The surface that the binder covered on NADH-quinone oxidoreductase subunit C, from an Acidobacteriota bacterium, ran from a group of strands bearing charged side chains, across a helix, to loops rich in hydrophobic residues and exposed backbone. The binder was a 68-residue minibinder that laid two helices along it. All structures and outcomes here were computed rather than measured, with each change in binding reflecting how a structure prediction judged that variant's interface.

Target sequence: MAETTETNGQAPVSTLPRSSVRYADTSLLRTNFADTIVEIKEALGEITIIAKRDGLLALLMHLRDEPKLRFNYLADIGGVDLGEFAEPRFAVAYQLYSIELNHRLRVKVLIEEGDATVPSACGIWKAANWLEREIYDMFGIHFDNHPDLRRILMPADYEGHPLRKDFPLKGY

Starting binder sequence: MFFNLEGLNEKEKKYQIFQIFKQGISNYYRAQLLYAQYELGDYKKQFKIIKEKKKVLEILEKIEKELE

In silico complex, binder last:
């Protein structure tokens, strides 16, 4: 884009990147994905979307494809165990970055232990493949329609998920 | 990653710097696990690294709550 149009003498506004968080357009996200989004936290210099599993893929595809969002880089997916007795017990956190627009966003999907599954994001970002296998291996969260969901760090026949909070440390 | 701290207050800067640090720790352990997997083929070294990661994650969770 032409940078010269933004230098019309508004020097104090150069104190930001005031737009990196604003540009996420959270009001439209709340409206268009109301059945999926539980909460949007805009605090501490970042935006976190708390989402239901239902509708997650549509939300993620929108975040990738919408021209004003363009989250084309999946930087990480992490598993979270909120506690052995927590309900929901698990979360999966997606760290999204737009290289072109220089902004980032975190999406957390809440997952119940009794139905520990979430749809795979491999169809949206190829980088999800190995990251989802790591979470499956470490937490026992299943990723529906993953092209090759199997353990990646522990042996295939290993019993247990070492990063769960109730996993016994004496297993080796 | 491209990470811009301009326009953030001191609490927000500390939190964002912590997030960068946390990501670095995660990447460090991920690299160690992959190297151990390719080098040894013996998951006992990988399991030791996983145990260390678990303890570090517990510490990071506590620090993160204090920054929030």
């Amino acid at each position: 884009m032409a940078e010269t149009t933004e230098t019309n003498g508004q020097a104090p506004v150069s104190t930001l990147p005031r737009s990196s968080v604003r540009y996420a357009d959270t009001s439209l996200l709340r409206t268009n994905f109301a059945d999926t989004i539980v909460e949007i936290k805009e605090a501490l210099g970042e935006i976190t979307i708390i989402a239901k599993r239902d509708g997650l893929l549509a939300l993620l595809m929108h975040l990738r494809d919408e021209p004003k969002l363009r989250f084309n880089y999946l930087a990480d997916i992490g598993g979270v165990d909120l506690g052995e007795f927590a309900e929901p017990r698990f979360a999966v956190a997606y760290q999204l970055y737009s290289i072109e627009l220089n902004h980032r966003l975190r999406v957390k999907v809440l997952i119940e232990e009794g139905d520990a599954t979430v749809p795979s994001a491999c169809g949206i970002w190829k980088a999800a493949n190995w990251l989802e296998r790591e979470i499956y291996d470490m937490f026992g969260i299943h990723f529906d329609n993953h092209p090759d969901l199997r353990r990646i760090l522990m042996p295939a026949d290993y019993e247990g998920h070492p990063l769960r909070k109730d996993f016994p440390l004496k297993g080796y | 990653m491209f990470f811009n701290l301009e326009g953030l207050n001191e609490k927000e800067k500390k939190y964002q710097i912590f997030q960068i640090f946390k990501q670095g720790i995660s990447n460090y352990y991920r690299a160690q696990l992959l190297y151990a997997q390719y080098e040894l083929g013996d998951y006992k070294k990988q399991f030791k690294i996983i145990k260390e990661k678990k303890k570090v994650l517990e510490i990071l969770e506590k620090i993160e709550k204090e920054l929030e």

Each candidate carried one edit to the current lead, meaning the best design up to that point. Residues belong to the binder unless marked as the target's.

## Candidate 1: p.Tyr43Gln

The predicted affinity of p.Tyr43Gln came out about even with the starting design, which remained the lead. In helix 2, tyrosine had rested against target Met154, Pro155, Tyr158 and Tyr172, whereas glutamine only grazed target Met154 and Tyr158. Phe47 picked up those two contacts, possibly compensating.

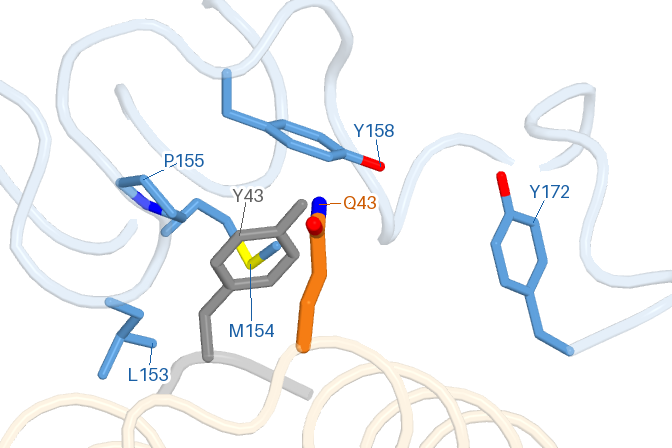
The p.Tyr43Gln edit, with the old side chain gray, the new one orange, and target residues including Met154, Pro155 and Tyr158 blue. Throughout, dashed lines are the polar contacts of just the one model drawn; only those that persist from model to model count as bonds in the text.

## Candidate 2: p.Tyr15Thr

In predicted binding, p.Tyr15Thr underperformed the current lead and was dropped. The helix 1 tyrosine had lain against target Leu44 and Glu46, a surface that the shorter threonine probably could not cover. The variant could not be placed reliably, leaving its contacts unknown.

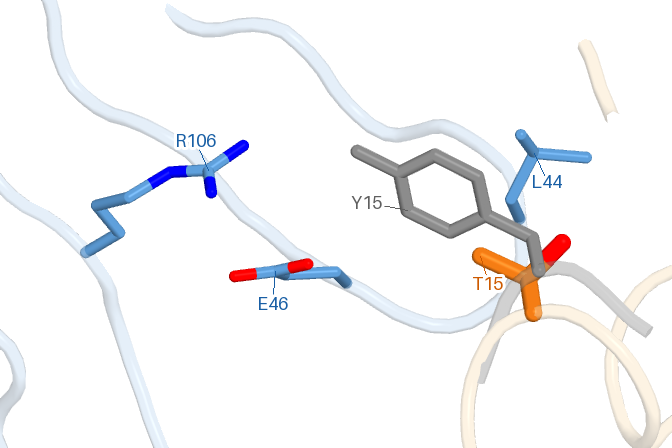
The p.Tyr15Thr edit with target Leu44, Glu46 and Arg106.

## Candidate 3: p.Glu6Asp

The p.Glu6Asp variant was expected to bind about as well as the current lead and was not kept. This loop glutamate had only brushed target Leu16 and Pro17, and aspartate made no lasting contact, so little seemed to be at stake.

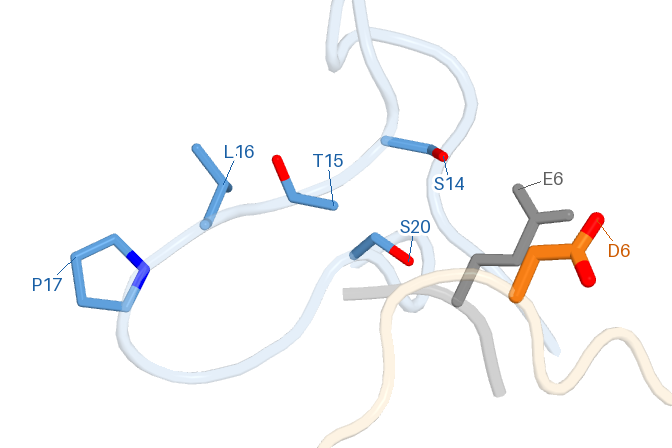
The p.Glu6Asp edit with target Leu16, Pro17 and their neighbours.

## Candidate 4: p.Leu34Phe

The modelled affinity of p.Leu34Phe came out ahead, making it the current lead. Leucine in helix 1 had touched target Trp130, while phenylalanine reached target Ile152 as well. The larger ring plausibly covered this hydrophobic patch more fully in this design.

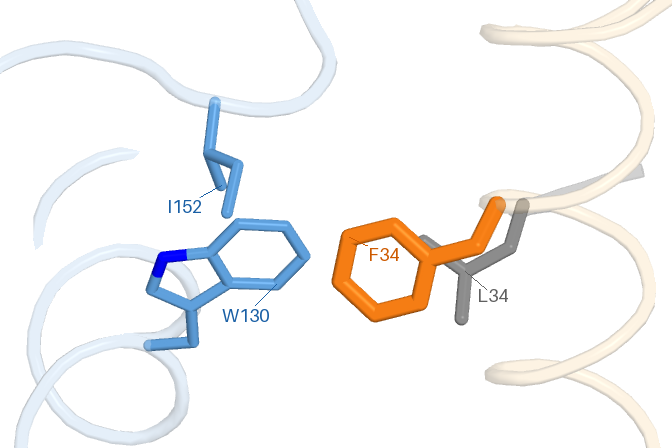
The p.Leu34Phe edit with target Trp130 and Ile152.

## Candidate 5: p.Glu12Ile

The p.Glu12Ile edit underperformed the current lead in the prediction and was discarded. Both side chains met target Leu44 from helix 1, but the binder shifted, and Tyr15 and Gln16 lost hydrogen bonds to the target. The bulky, beta-branched isoleucine may have disturbed how this end of the helix sat.

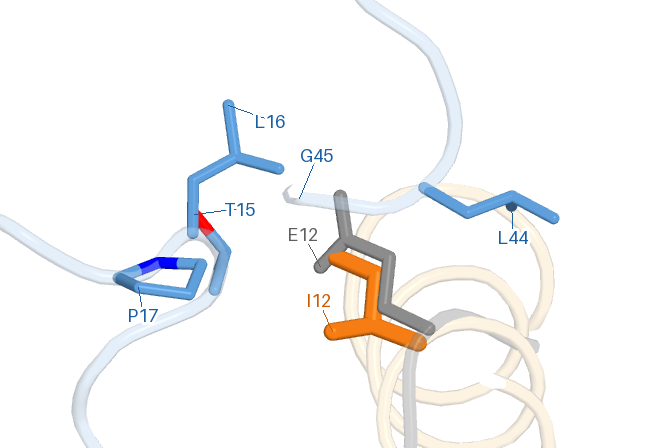
The p.Glu12Ile edit near target Leu44 and Gly45, with the old binder laid onto the new pose.

## Candidate 6: p.Gln19Glu

The p.Gln19Glu variant was predicted to bind less tightly than the current lead and was set aside. A hydrogen bond from helix 1 to target Arg106 became a salt bridge, while Tyr15 lost its hydrogen bond to target Glu46. Placing a negative charge near that glutamate may have cost more than the salt bridge returned.

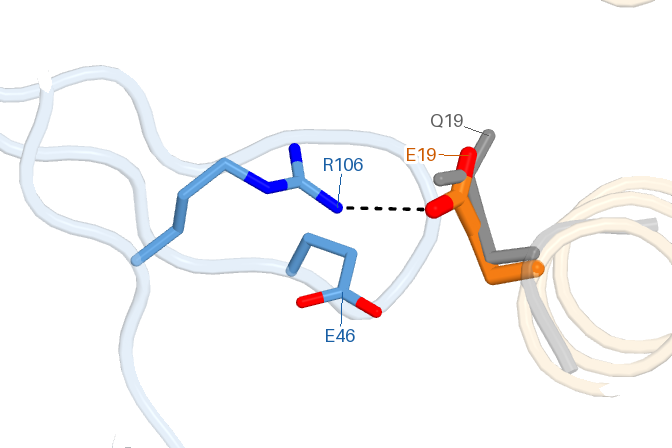
The p.Gln19Glu edit with target Glu46 and Arg106.

## Candidate 7: p.Gln37Lys

In computed affinity, p.Gln37Lys came out ahead of the current lead and was carried forward. Glutamine in helix 1 had hydrogen-bonded to the backbone of target Ile152. Lysine bonded to the backbone of target Leu153 and also lay against that residue. Its long hydrocarbon stem and terminal amine probably suited a loop offering both nonpolar surface and carbonyl oxygens.

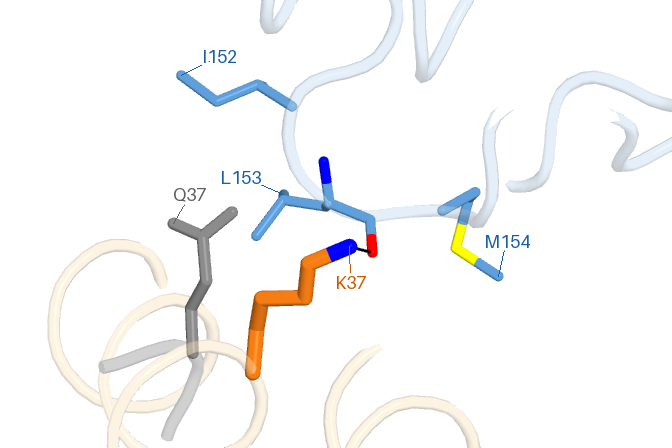
The p.Gln37Lys edit with target Ile152, Leu153 and Met154.

## Candidate 8: p.Gln46Val

The p.Gln46Val variant outperformed the current lead in modelled binding and replaced it. This helix 2 position gave up a hydrogen bond to the backbone of target Leu153, and valine only skimmed target Leu153 and Met154. The benefit may have been indirect, since Ile50 regained contact with target Met138 and Lys37 bonded to the backbone of target Ile152.

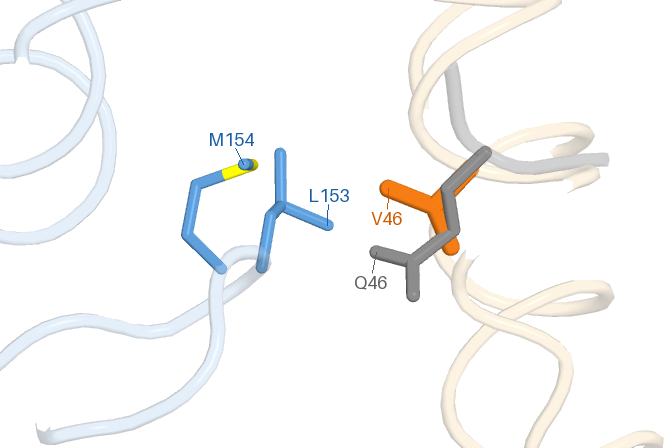
The p.Gln46Val edit with target Leu153 and Met154.

## Candidate 9: p.Glu68Phe

The p.Glu68Phe variant was expected to bind more weakly than the current lead and was rejected. The terminal glutamate had touched target Leu44, but phenylalanine found no stable partner. Glu61 also lost its salt bridge to target Lys165, which may have contributed.

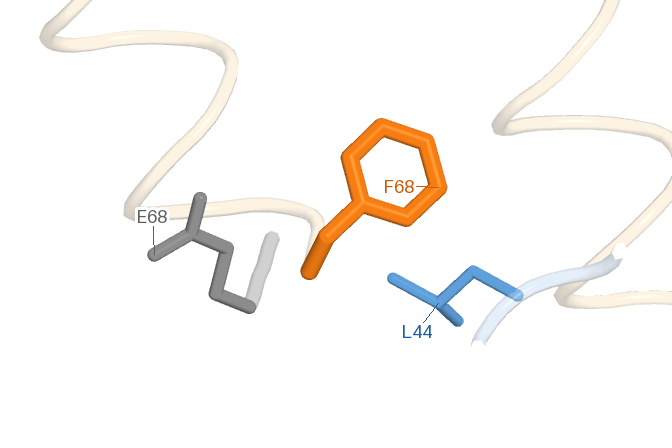
The p.Glu68Phe edit with target Leu44.

## Candidate 10: p.Phe2Tyr

The predicted affinity of p.Phe2Tyr was roughly level with the current lead, which stayed. In the opening loop, phenylalanine had nestled against target Tyr97 and Ile99. Tyrosine instead bonded to target Tyr97 through its own backbone, so the added hydroxyl had no evident role.

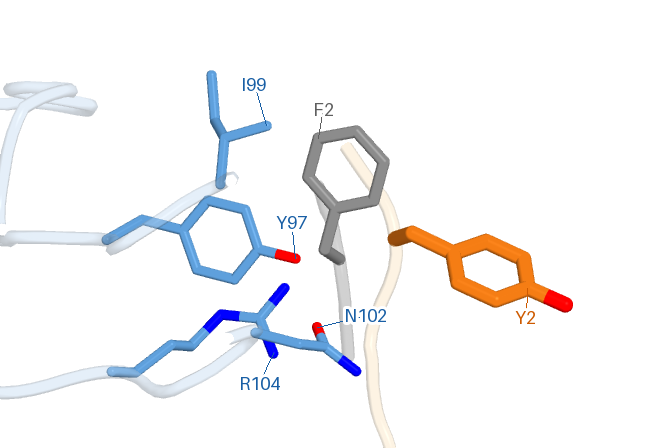
The p.Phe2Tyr edit with target Tyr97, Ile99, Asn102 and Arg104.

## Candidate 11: p.Leu33Ala

The p.Leu33Ala edit about matched the current lead in computed binding and was not adopted. Alanine still touched target Leu153, as leucine had, suggesting that helix 1 ran close enough here for a methyl group to serve.

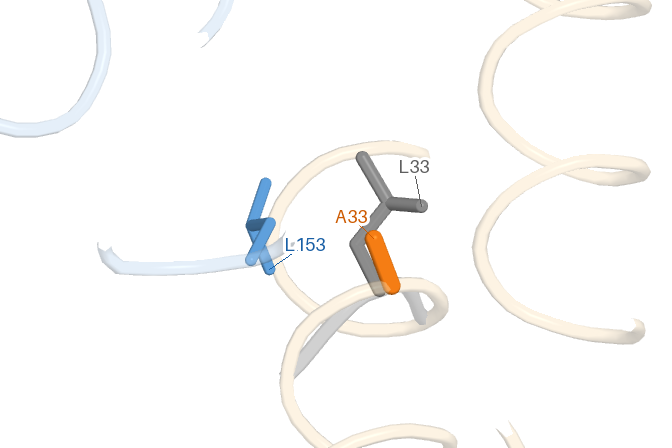
The p.Leu33Ala edit with target Leu153.

## Candidate 12: p.Tyr43Gln

Tried again, now alongside Phe34, Lys37 and Val46, p.Tyr43Gln was predicted to bind more tightly than the current lead and took its place. Tyrosine had leaned on target Met154 and Pro155. Glutamine kept the proline contact and hydrogen-bonded to the backbone of target Leu153, which it had not done in candidate 1. Removing Gln46 may have freed that backbone, illustrating how an edit's value can depend on its neighbours.

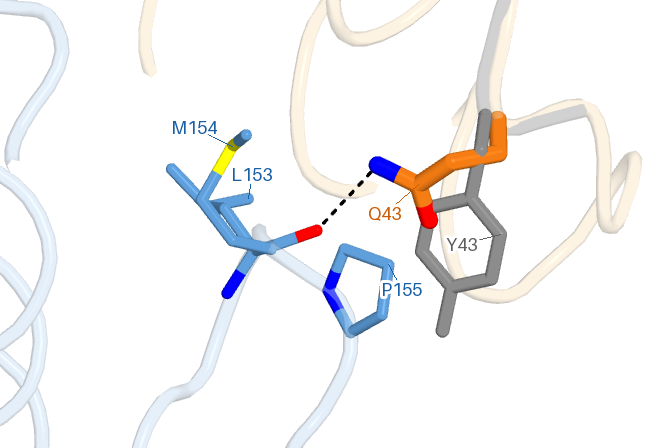
The p.Tyr43Gln edit with target Leu153, Met154 and Pro155.

## Candidate 13: p.Phe34Leu

The modelled affinity of the reversal p.Phe34Leu came out about even with the current lead, so Phe34 stayed. Leucine lost the ring's contact with target Leu153 but now reached both target Trp130 and Ile152. That may explain why the ring mattered less than in candidate 4.

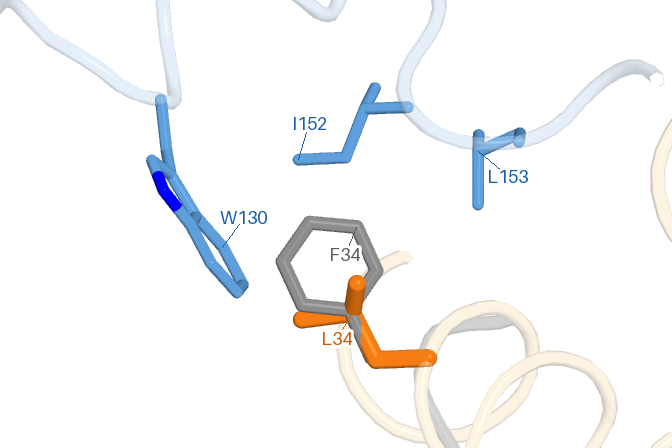
The p.Phe34Leu edit with target Trp130, Ile152 and Leu153.

## Candidate 14: p.Glu12Ala

In the prediction, p.Glu12Ala performed much like the current lead and was not retained. Alanine gave up glutamate's hydrogen bond to target Ser19 but still touched target Leu44. Isoleucine's earlier setback therefore probably owed more to its shape than to the missing charge.

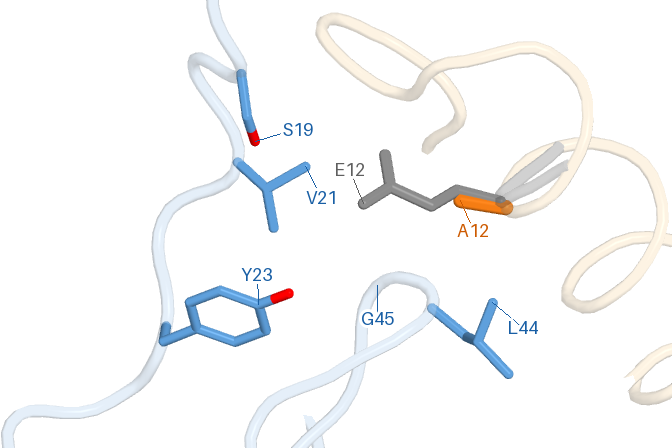
The p.Glu12Ala edit with target residues including Ser19 and Leu44.

## Candidate 15: p.Gln43Leu

The p.Gln43Leu variant was expected to bind far less tightly than the current lead and was dropped. Leucine kept neither the hydrogen bond to target Leu153 nor the contact with target Pro155. The binder shifted, and its distant opening loop lost contacts with target Ser20, Val21 and Tyr97. The missing bond alone could not explain so large a fall, since tyrosine had managed without it.

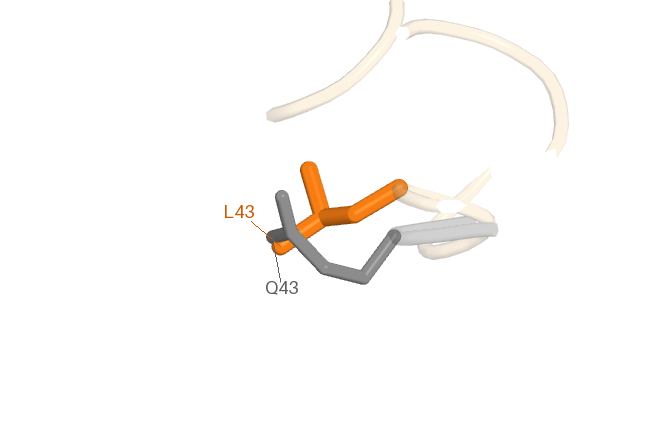
The p.Gln43Leu edit, with the old binder laid onto the new pose and no target residue near enough to draw.

## Candidate 16: p.Gln16Met

The computed affinity of p.Gln16Met came out about level, leaving the current lead unchanged. Glutamine in helix 1 had hydrogen-bonded to target Glu46, Arg104 and the backbone of target Leu44, whereas methionine simply rested on target Gly45. The contacts did not explain why losing those bonds cost so little.

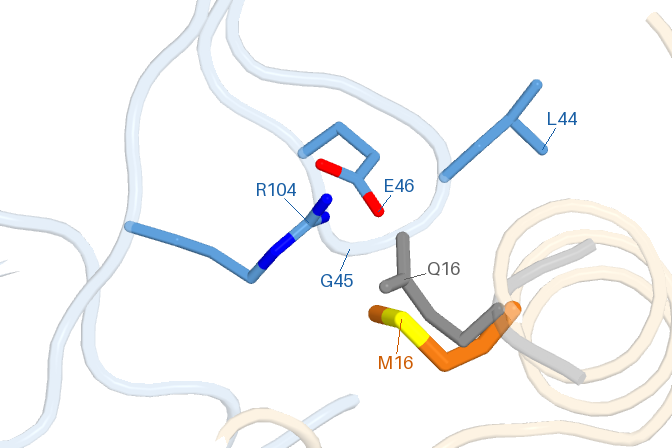
The p.Gln16Met edit with target Leu44, Gly45, Glu46 and Arg104.

## The final design and the target's preferences

The best design was candidate 12, carrying p.Leu34Phe + p.Gln37Lys + p.Tyr43Gln + p.Gln46Val. Its predicted binding was far better than the start's, and its interface was modelled with confidence.

Final binder sequence: MFFNLEGLNEKEKKYQIFQIFKQGISNYYRAQLFYAKYELGDQKKVFKIIKEKKKVLEILEKIEKELE

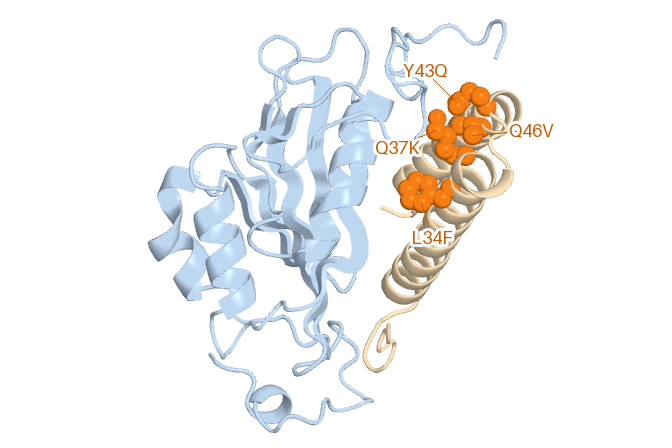
The final complex, with the target pale blue, the binder pale orange and the side chains that differ from the start as orange spheres.

The predictions favored combining hydrophobic contact with hydrogen bonds to the backbone around target Ile152 to Pro155. That meant lysine at binder position 37, glutamine at 43 together with a small nonpolar valine at 46, and phenylalanine or, in the final setting, leucine at 34 against target Trp130.

Near the target's strands, they favored keeping aromatic Tyr15 and neutral Gln19. Several untested residues also carried the modelled interface: Arg30 formed salt bridges with target Asp76 and Glu134, Lys53 paired with the same glutamate, and Phe47 and Lys54 engaged the target's loops. Binder positions 2, 6, 16 and 33 tolerated the replacements tried, and position 12 accepted alanine.

The predictions disfavored isoleucine at binder position 12, threonine at 15, glutamate at 19, phenylalanine at 68 and, most strongly, leucine at 43.